# An antibody Fv against a Streptomyces DUF1877 protein

A phenylalanine on a helix, accompanied by several acidic side chains, is the most distinctive residue of this site on the DUF1877 family protein from Streptomyces. The site extends across short, valine-bearing strands and their neighbouring loops. All structures and outcomes described here are computed from models of the interface, and none is measured.

Target sequence: MSIIVEFFVAPDDTSASLALQTGPGRAFESLLVGNFDPVVAVVEWECLLAGGSFEELVEAGEPRIVAAQDNGGGVVLAISPRLSTALADATHSRLSDVASSWTRLRAEDGEVIDTEIADAIVGDLAALVSSARRQNQNVYCRVA

Starting Fv: VH: QVQLQESGPGLVKPSETLSLTCTVSGFSMDISYLHWVRQAPGKGLEWLGVISVFLNPNYNTPFTSRLTISVDTSKNQFSLKLSSVTAADTAVYYCARSIKTYLDHWGQGTLVTVSS VL: EIVLTQSPDFQSVTPKEKVTITCRASQSVGNNLHWYQQKPDQSPKLLIKHFSQLMSGIPSRFSGSGSGTDFTLTINSLEAEDAATYYCQQFSNGRATFGQGTKLEIK

Co-folded model of the target and the binder:
Amino acid sequence: MSIIVEFFVAPDDTSASLALQTGPGRAFESLLVGNFDPVVAVVEWECLLAGGSFEELVEAGEPRIVAAQDNGGGVVLAISPRLSTALADATHSRLSDVASSWTRLRAEDGEVIDTEIADAIVGDLAALVSSARRQNQNVYCRVA
Amino acid sequence: QVQLQESGPGLVKPSETLSLTCTVSGFSMDISYLHWVRQAPGKGLEWLGVISVFLNPNYNTPFTSRLTISVDTSKNQFSLKLSSVTAADTAVYYCARSIKTYLDHWGQGTLVTVSS
Amino acid sequence: EIVLTQSPDFQSVTPKEKVTITCRASQSVGNNLHWYQQKPDQSPKLLIKHFSQLMSGIPSRFSGSGSGTDFTLTINSLEAEDAATYYCQQFSNGRATFGQGTKLEIK
């Protein structure tokens, strides 16, 4: 089962919601990745970088959904301010440790992610988040 | 407060379609995996399938030809249709949700009897 | 695909006893093994996730151990309210399965 995962920079929820049907296209700076569950991943990354339990974050409403279409139509979610700050402030070494820890969490749930791919995902996302911060914008994720 | 509640007819005739709805509240369906599980009288739990808003459903192998699961977020509902039922489909039907691979919240269950 | 076999199917137990229930998987499920309690005429309730992580509100007399293919649920000092049927559950390759269940009754 293939999942398209695309992180992108947008100024607000209204703008981000435009990406639901066809993705951010060239209208938004973006990072195309895939084949993992980003709803689970963004919560796991926040736990690894900034603390808290998975269940506590989910009960608090993470991740925040910006737009959705029923029955396979996709979802746009927002990257939390806490996760964004943690990603932008993390050293390369810290991001690599998070990527390694994330692959172990995925394996506990019966999923295999190559460690080099996990490194690239987390590192590239941190770079996108830093770019968004320089633009005073937010990061969102389209899942399809 | 997370809640799930099954509803639908308690009696279905053989060869017809069993149709159930699960109404949910207290959580976002958009980030959830939504499951159907059944239990024949005096028997164990049998997983039927799962759906989410952004993925197509996945069904337990014996049911792939007869089972349809769908979601309607505007009504806070997801549903099950099981076609061509027999007495072997008599069971308590549960809906449940997960964020990961474990089913942390369950409905009360509803008994469906397949009988003439 | 993956079959979970519990043992025993049934056990009559005395309060205060230590009780163990096993779940054996036909192939490795890693840590992706969960335990549920179902009391008569009630819905299942998740007790333990990822073989050993107790859910909030579950008494500390419950514990889980194992890995790979062999898992154990332990009740260290059984109470009368623990009379129920217990199920293990795994999820892999987009599909879940349950063990056949273990029924505990109080003598």

Binder residues carry the prefix VH or VL and are numbered sequentially along each chain; residues without a prefix belong to the target. Each trial is compared with the parent, the best design up to that point.

## The VH loops and the acidic patch

In the first trial, VH L55V leaves predicted binding about the same. The CDR-H2 leucine touches Met1 and Ile3, whereas the shorter valine reaches only Met1, so the Ile3 contact seems to matter little. The parent is kept, as it is after every tie or loss.

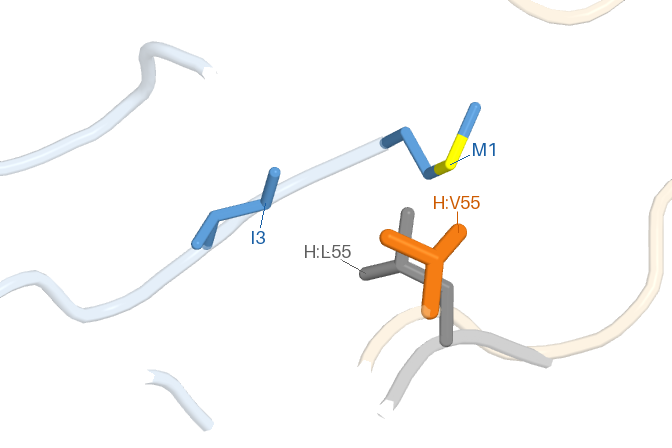
VH L55V is shown near Met1 and Ile3, with the old side chain gray, the new one orange and target residues blue. Here and below, any dashes link polar atoms that lie close in one sampled model; the text counts only contacts that most of the models share.

VH F54Q weakens predicted binding. This CDR-H2 phenylalanine lies against Val39, Gly74, Val75 and Val143, while the glutamine cannot be placed reliably. A polar amide is probably a poor substitute for a ring on so nonpolar a surface.

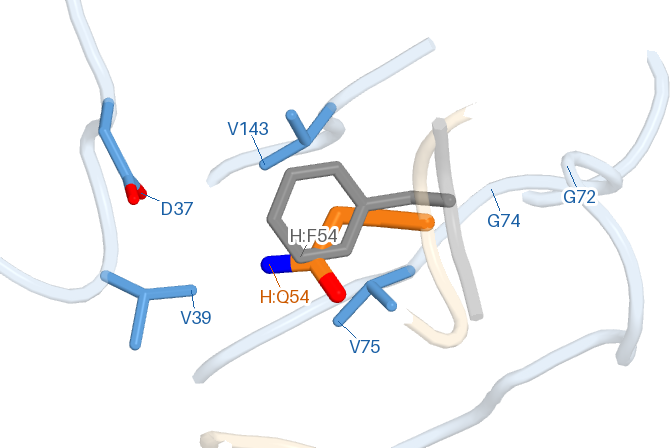
VH F54Q is shown with Val39, Gly74, Val75 and Val143.

With VH K100H + VL H50D, predicted binding is far weaker. In the parent, VH Lys100 of CDR-H3 forms salt bridges with Glu44 and Asp109 and rests on the target's Phe54, while VL His50 of CDR-L2 hydrogen-bonds to Asp109. Neither replacement has a well-defined position. Removing a positive charge and adding a negative one plausibly disfavours this acidic patch, though the two effects cannot be separated.

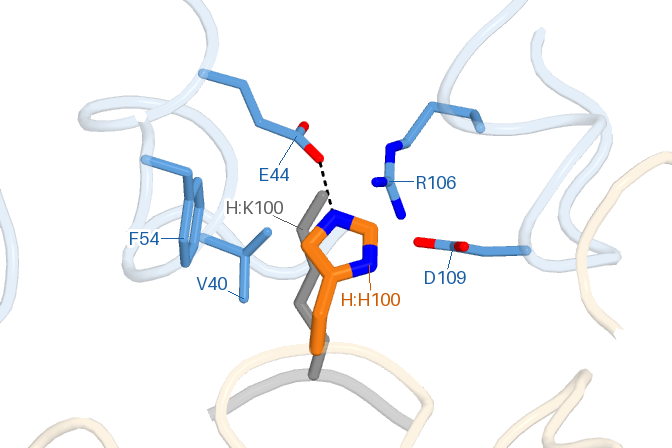
VH K100H appears among target residues Glu44, Phe54, Arg106 and Asp109.

VH D30N, in CDR-H1, makes little difference to predicted binding. Aspartate and asparagine both touch Ile65, suggesting that this contact is indifferent to charge.

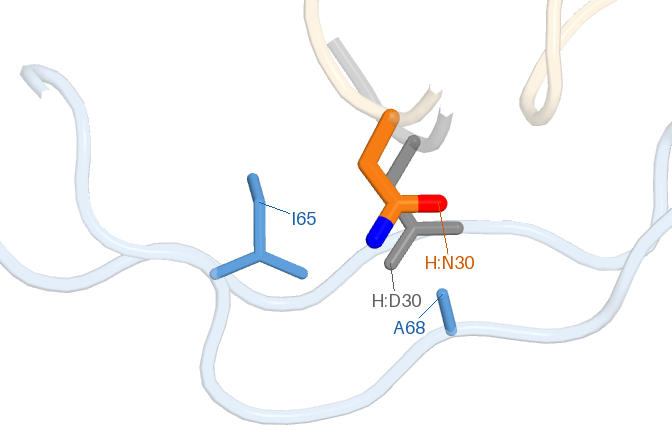
VH D30N is drawn beside Ile65 and Ala68.

VH S52R makes predicted binding far stronger and is carried forward. The CDR-H2 serine has no consistent contact, but arginine reaches Asp37 and forms a salt bridge. Nearby, VH Phe54 and VH Leu55 gain backbone hydrogen bonds to Gly74 and Gly72, respectively. The new charge pair may seat the whole loop better, outweighing the loss of the bridge from VH Lys100 to Asp109.

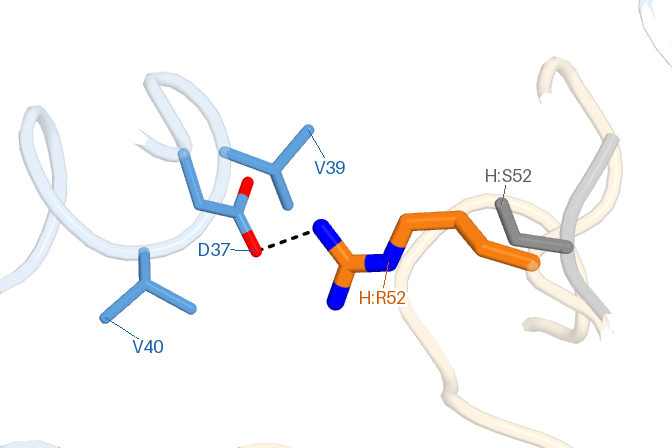
VH S52R is shown with Asp37, Val39 and Val40.

## The VL loops and CDR-H2

Predicted binding is essentially unchanged by VL N31L. Either CDR-L1 side chain lies against Glu108, and the more hydrophobic leucine finds no additional partner.

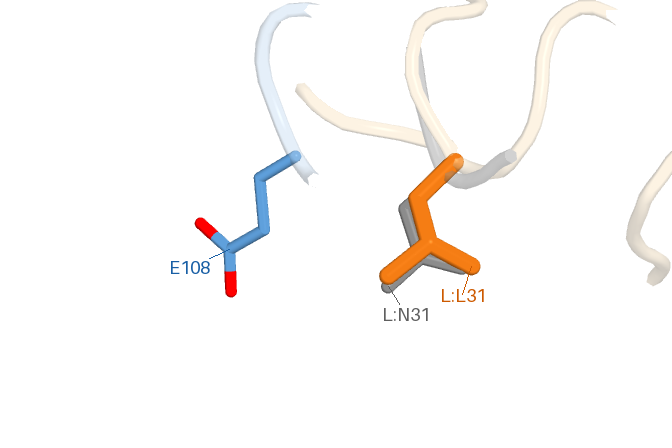
VL N31L is drawn next to Glu108.

The pair VH L55Y + VL H50Y gives weaker predicted binding. VH Tyr55 hydrogen-bonds to Asp37 and touches Val143, but the leucine's backbone bond to Gly72 disappears, as does the bond from VH Tyr33 to Asp37. VL Tyr50 keeps the histidine's hydrogen bond to Asp109 without its packing against Glu108. The larger rings apparently disturb more than they add, although either could be responsible.

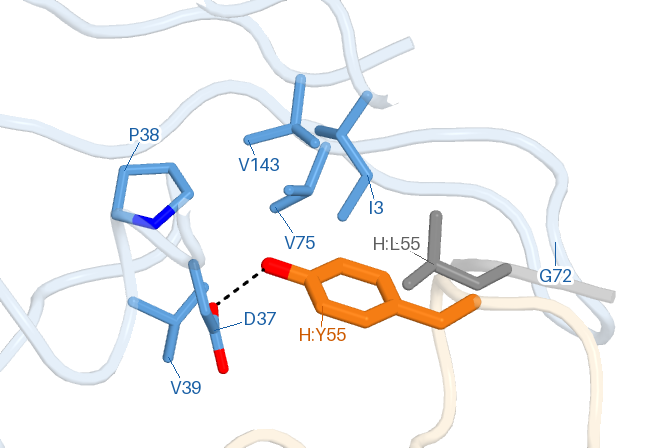
VH L55Y appears with Asp37, Gly72 and Val143.

With VL G30L + N32G, predicted binding becomes far stronger, and both CDR-L1 mutations enter the parent. Where glycine made no lasting contact, VL Leu30 lies across Ala107, Gly110, Glu111 and Val112. VL Gly32 gives up the asparagine's packing against Asp109 and only grazes that loop, while VH Thr101 gains hydrogen bonds to Asp109. The leucine may bury new surface while the glycine makes room for CDR-H3, but neither is tested alone.

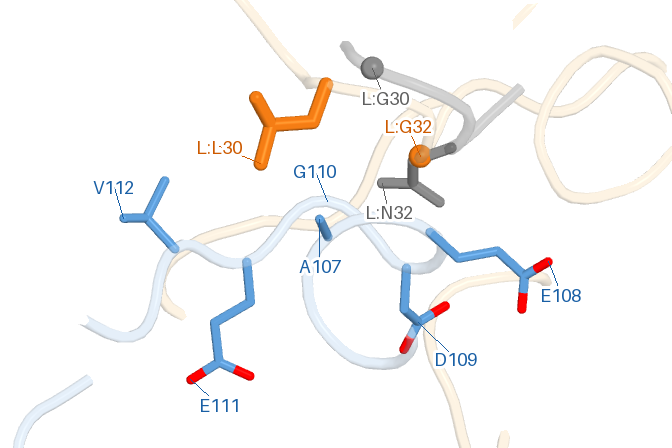
VL G30L + N32G is shown along the target segment from Ala107 to Val112.

VH R52M + F54H leaves predicted binding far weaker. Methionine preserves the arginine's contact with Val39 but cannot form its salt bridge to Asp37. Histidine adds hydrogen bonds to the backbone of Gln69 and Gly73, yet loses the phenylalanine's contacts with Val39 and Val143. These polar gains seem unable to replace the lost charge pair and nonpolar packing.

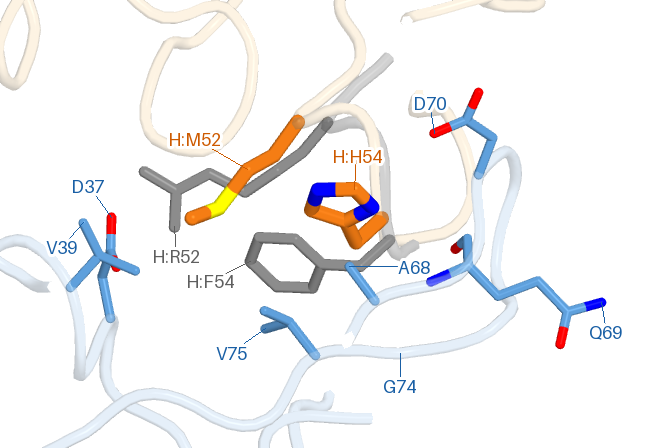
VH R52M + F54H is drawn with Asp37, Val39, Gln69, Gly74 and Val75.

For VH R52K + VH Y102R + VL G32K + VL N93W, predicted binding is far weaker. VH Lys52 still pairs with Asp37 but leaves Val39, and VL Lys32 presses against Asp109 and Gly110, which glycine only grazed. VH Arg102, like the tyrosine before it, makes marginal contact, and VL position 93 has no consistent partner either way. Elsewhere, VH Ile31 loses Pro63 and Ile65, although VH Lys100 regains its bridge to Asp109. Added positive charge is evidently no guarantee of success on this acidic surface.

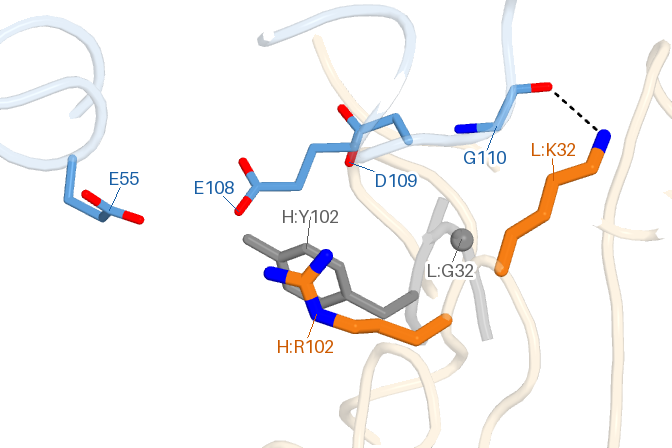
VH Y102R + VL G32K appears with Glu55, Glu108, Asp109 and Gly110.

## CDR-H1 and the edge of the site

Predicted binding is stronger with VH S28N + VH S32F + VL F51A + VL Q53T, and all four are carried forward. Neither CDR-H1 serine had a consistent contact; now VH Phe32 rests on Val58 and VH Asn28 brushes Ile65. In CDR-L2, VL position 51 stays out of steady contact, and VL Thr53 drops the glutamine's hydrogen bond to Glu108. The ring's hydrophobic contact is a plausible source of the gain, but the trial does not isolate it.

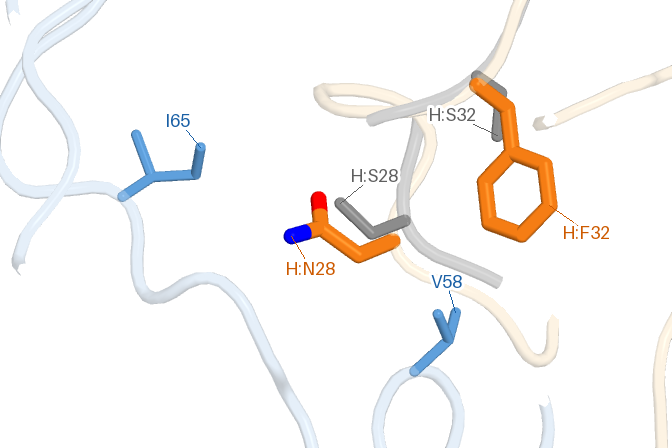
VH S28N + S32F is shown beside Val58 and Ile65.

VH N28F has no clear effect on predicted binding. The ring trades a faint contact with Ile65 for packing against Gly61, while VH Ile99 loses contact with the target's Phe54. These changes may offset one another.

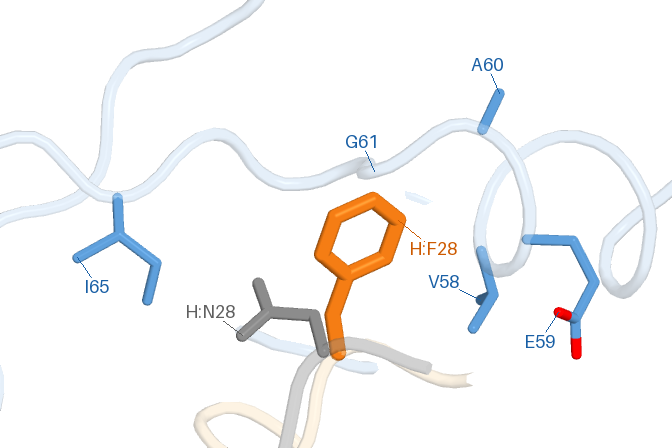
VH N28F is drawn near Val58, Gly61 and Ile65.

## Backbone contacts and neighbouring side chains

Predicted binding holds level with VH V53Y. The CDR-H2 valine touches Asp70 and makes backbone hydrogen bonds with Asn71 and Gly72. Tyrosine lacks those bonds but covers Ala68 as well as Asp70, perhaps compensating with its larger surface.

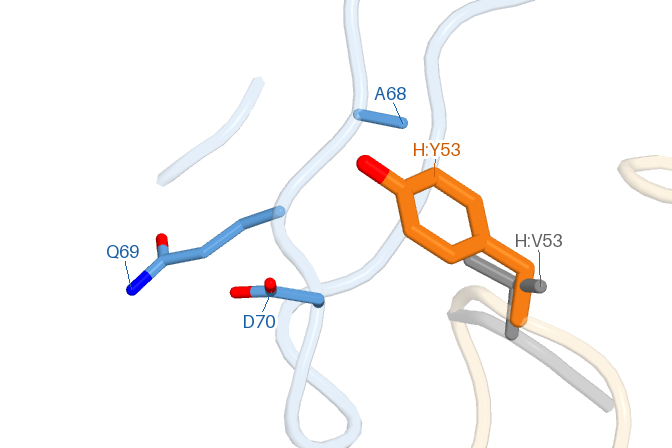
VH V53Y appears alongside Ala68, Gln69 and Asp70.

VH N56P + VL G32A yields much the same predicted binding as the parent. VH position 56 only skims the target with either residue. VL Ala32 touches Asp109 in place of the glycine's backbone bond to Glu108, and VH Thr101 loses one bond to Asp109. A methyl group thus seems tolerable here, at least in this pairing.

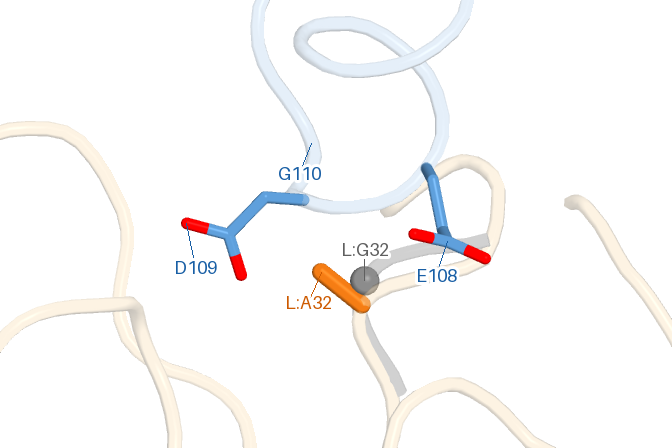
VL G32A is shown with Glu108, Asp109 and Gly110.

VH I99V + VL L30F weakens predicted binding. The CDR-H3 valine retains the isoleucine's contacts with target residues Phe54 and Val58. VL Phe30 keeps Ala107 and Gly110 but loses Glu111 and Val112, and VH Thr101 sheds hydrogen bonds to Asp109. A flat ring may fit this loop less well than branched leucine, though the smaller valine could also contribute.

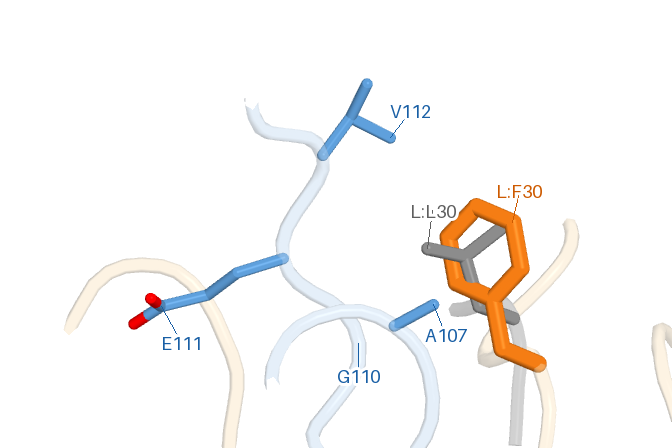
VL L30F is drawn with Ala107, Gly110, Glu111 and Val112.

After VH D30G, predicted binding is about the same. In this parent the aspartate only brushes Ile65, as does glycine, so the side chain appears dispensable.

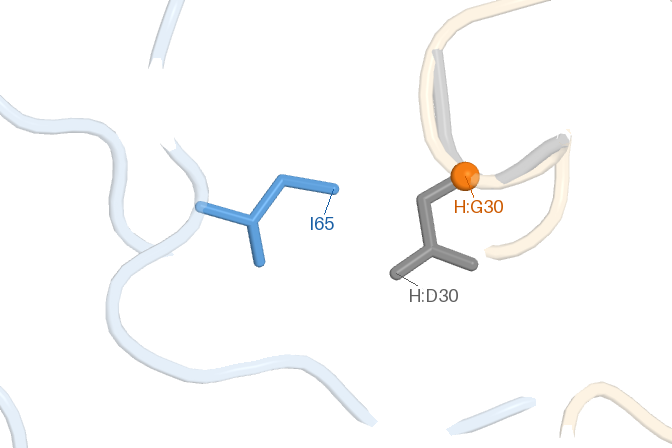
VH D30G is shown near Ile65.

VH R52K + VH F54A + VL N31V + VL G32Y makes predicted binding far weaker. Lysine again keeps the Asp37 bridge without touching Val39, and alanine retains Gly74 and Val75 but cannot reach Val39 or Val143. In CDR-L1, the backbone bonds to Ala107 and Glu108 are lost, although VL Tyr32 leans on Glu108. Both chains lose contacts, so the cost cannot be assigned to one mutation.

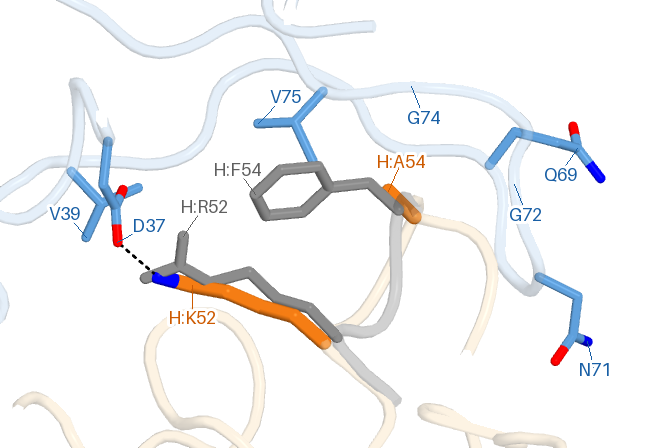
VH R52K + F54A appears with Asp37, Val39, Gly74 and Val75.

## The interface as a whole

The best design combines VH S28N + S32F + S52R with VL G30L + N32G + F51A + Q53T. Its interface is modelled with confidence, and its predicted binding is far stronger than that of the starting Fv.

Final Fv: VH: QVQLQESGPGLVKPSETLSLTCTVSGFNMDIFYLHWVRQAPGKGLEWLGVIRVFLNPNYNTPFTSRLTISVDTSKNQFSLKLSSVTAADTAVYYCARSIKTYLDHWGQGTLVTVSS VL: EIVLTQSPDFQSVTPKEKVTITCRASQSVLNGLHWYQQKPDQSPKLLIKHASTLMSGIPSRFSGSGSGTDFTLTINSLEAEDAATYYCQQFSNGRATFGQGTKLEIK

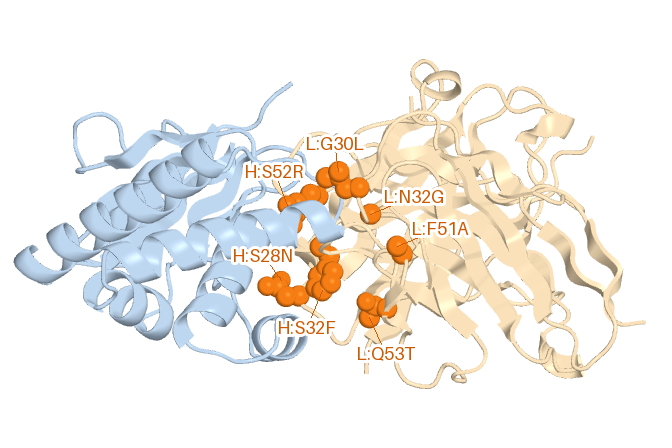
The whole complex is shown with the target pale blue, the binder pale orange and side chains that differ from the start as orange spheres.

In CDR-H2, the predictions favour arginine at VH 52 to pair with Asp37 and phenylalanine at VH 54 to cover Val39, Val75 and Val143. Across the site, they favour lysine at VH 100 beside Glu44, with VH Thr101 and VL His50 hydrogen-bonding to Asp109. Leucine at VL 30, glycine or alanine at VL 32, and hydrophobic VH Phe32 and VH Ile99 near Val58 complete the pattern, although these preferences outside CDR-H2 rest on contacts and combined mutations.

VH positions 28, 30 and 53 tolerate the single substitutions tried, without predicted gain. The models argue against polar or small residues at VH 54, and against combinations that replace VH Arg52, put a bulky residue at VL 32, or trade positive for negative charge opposite the acidic patch.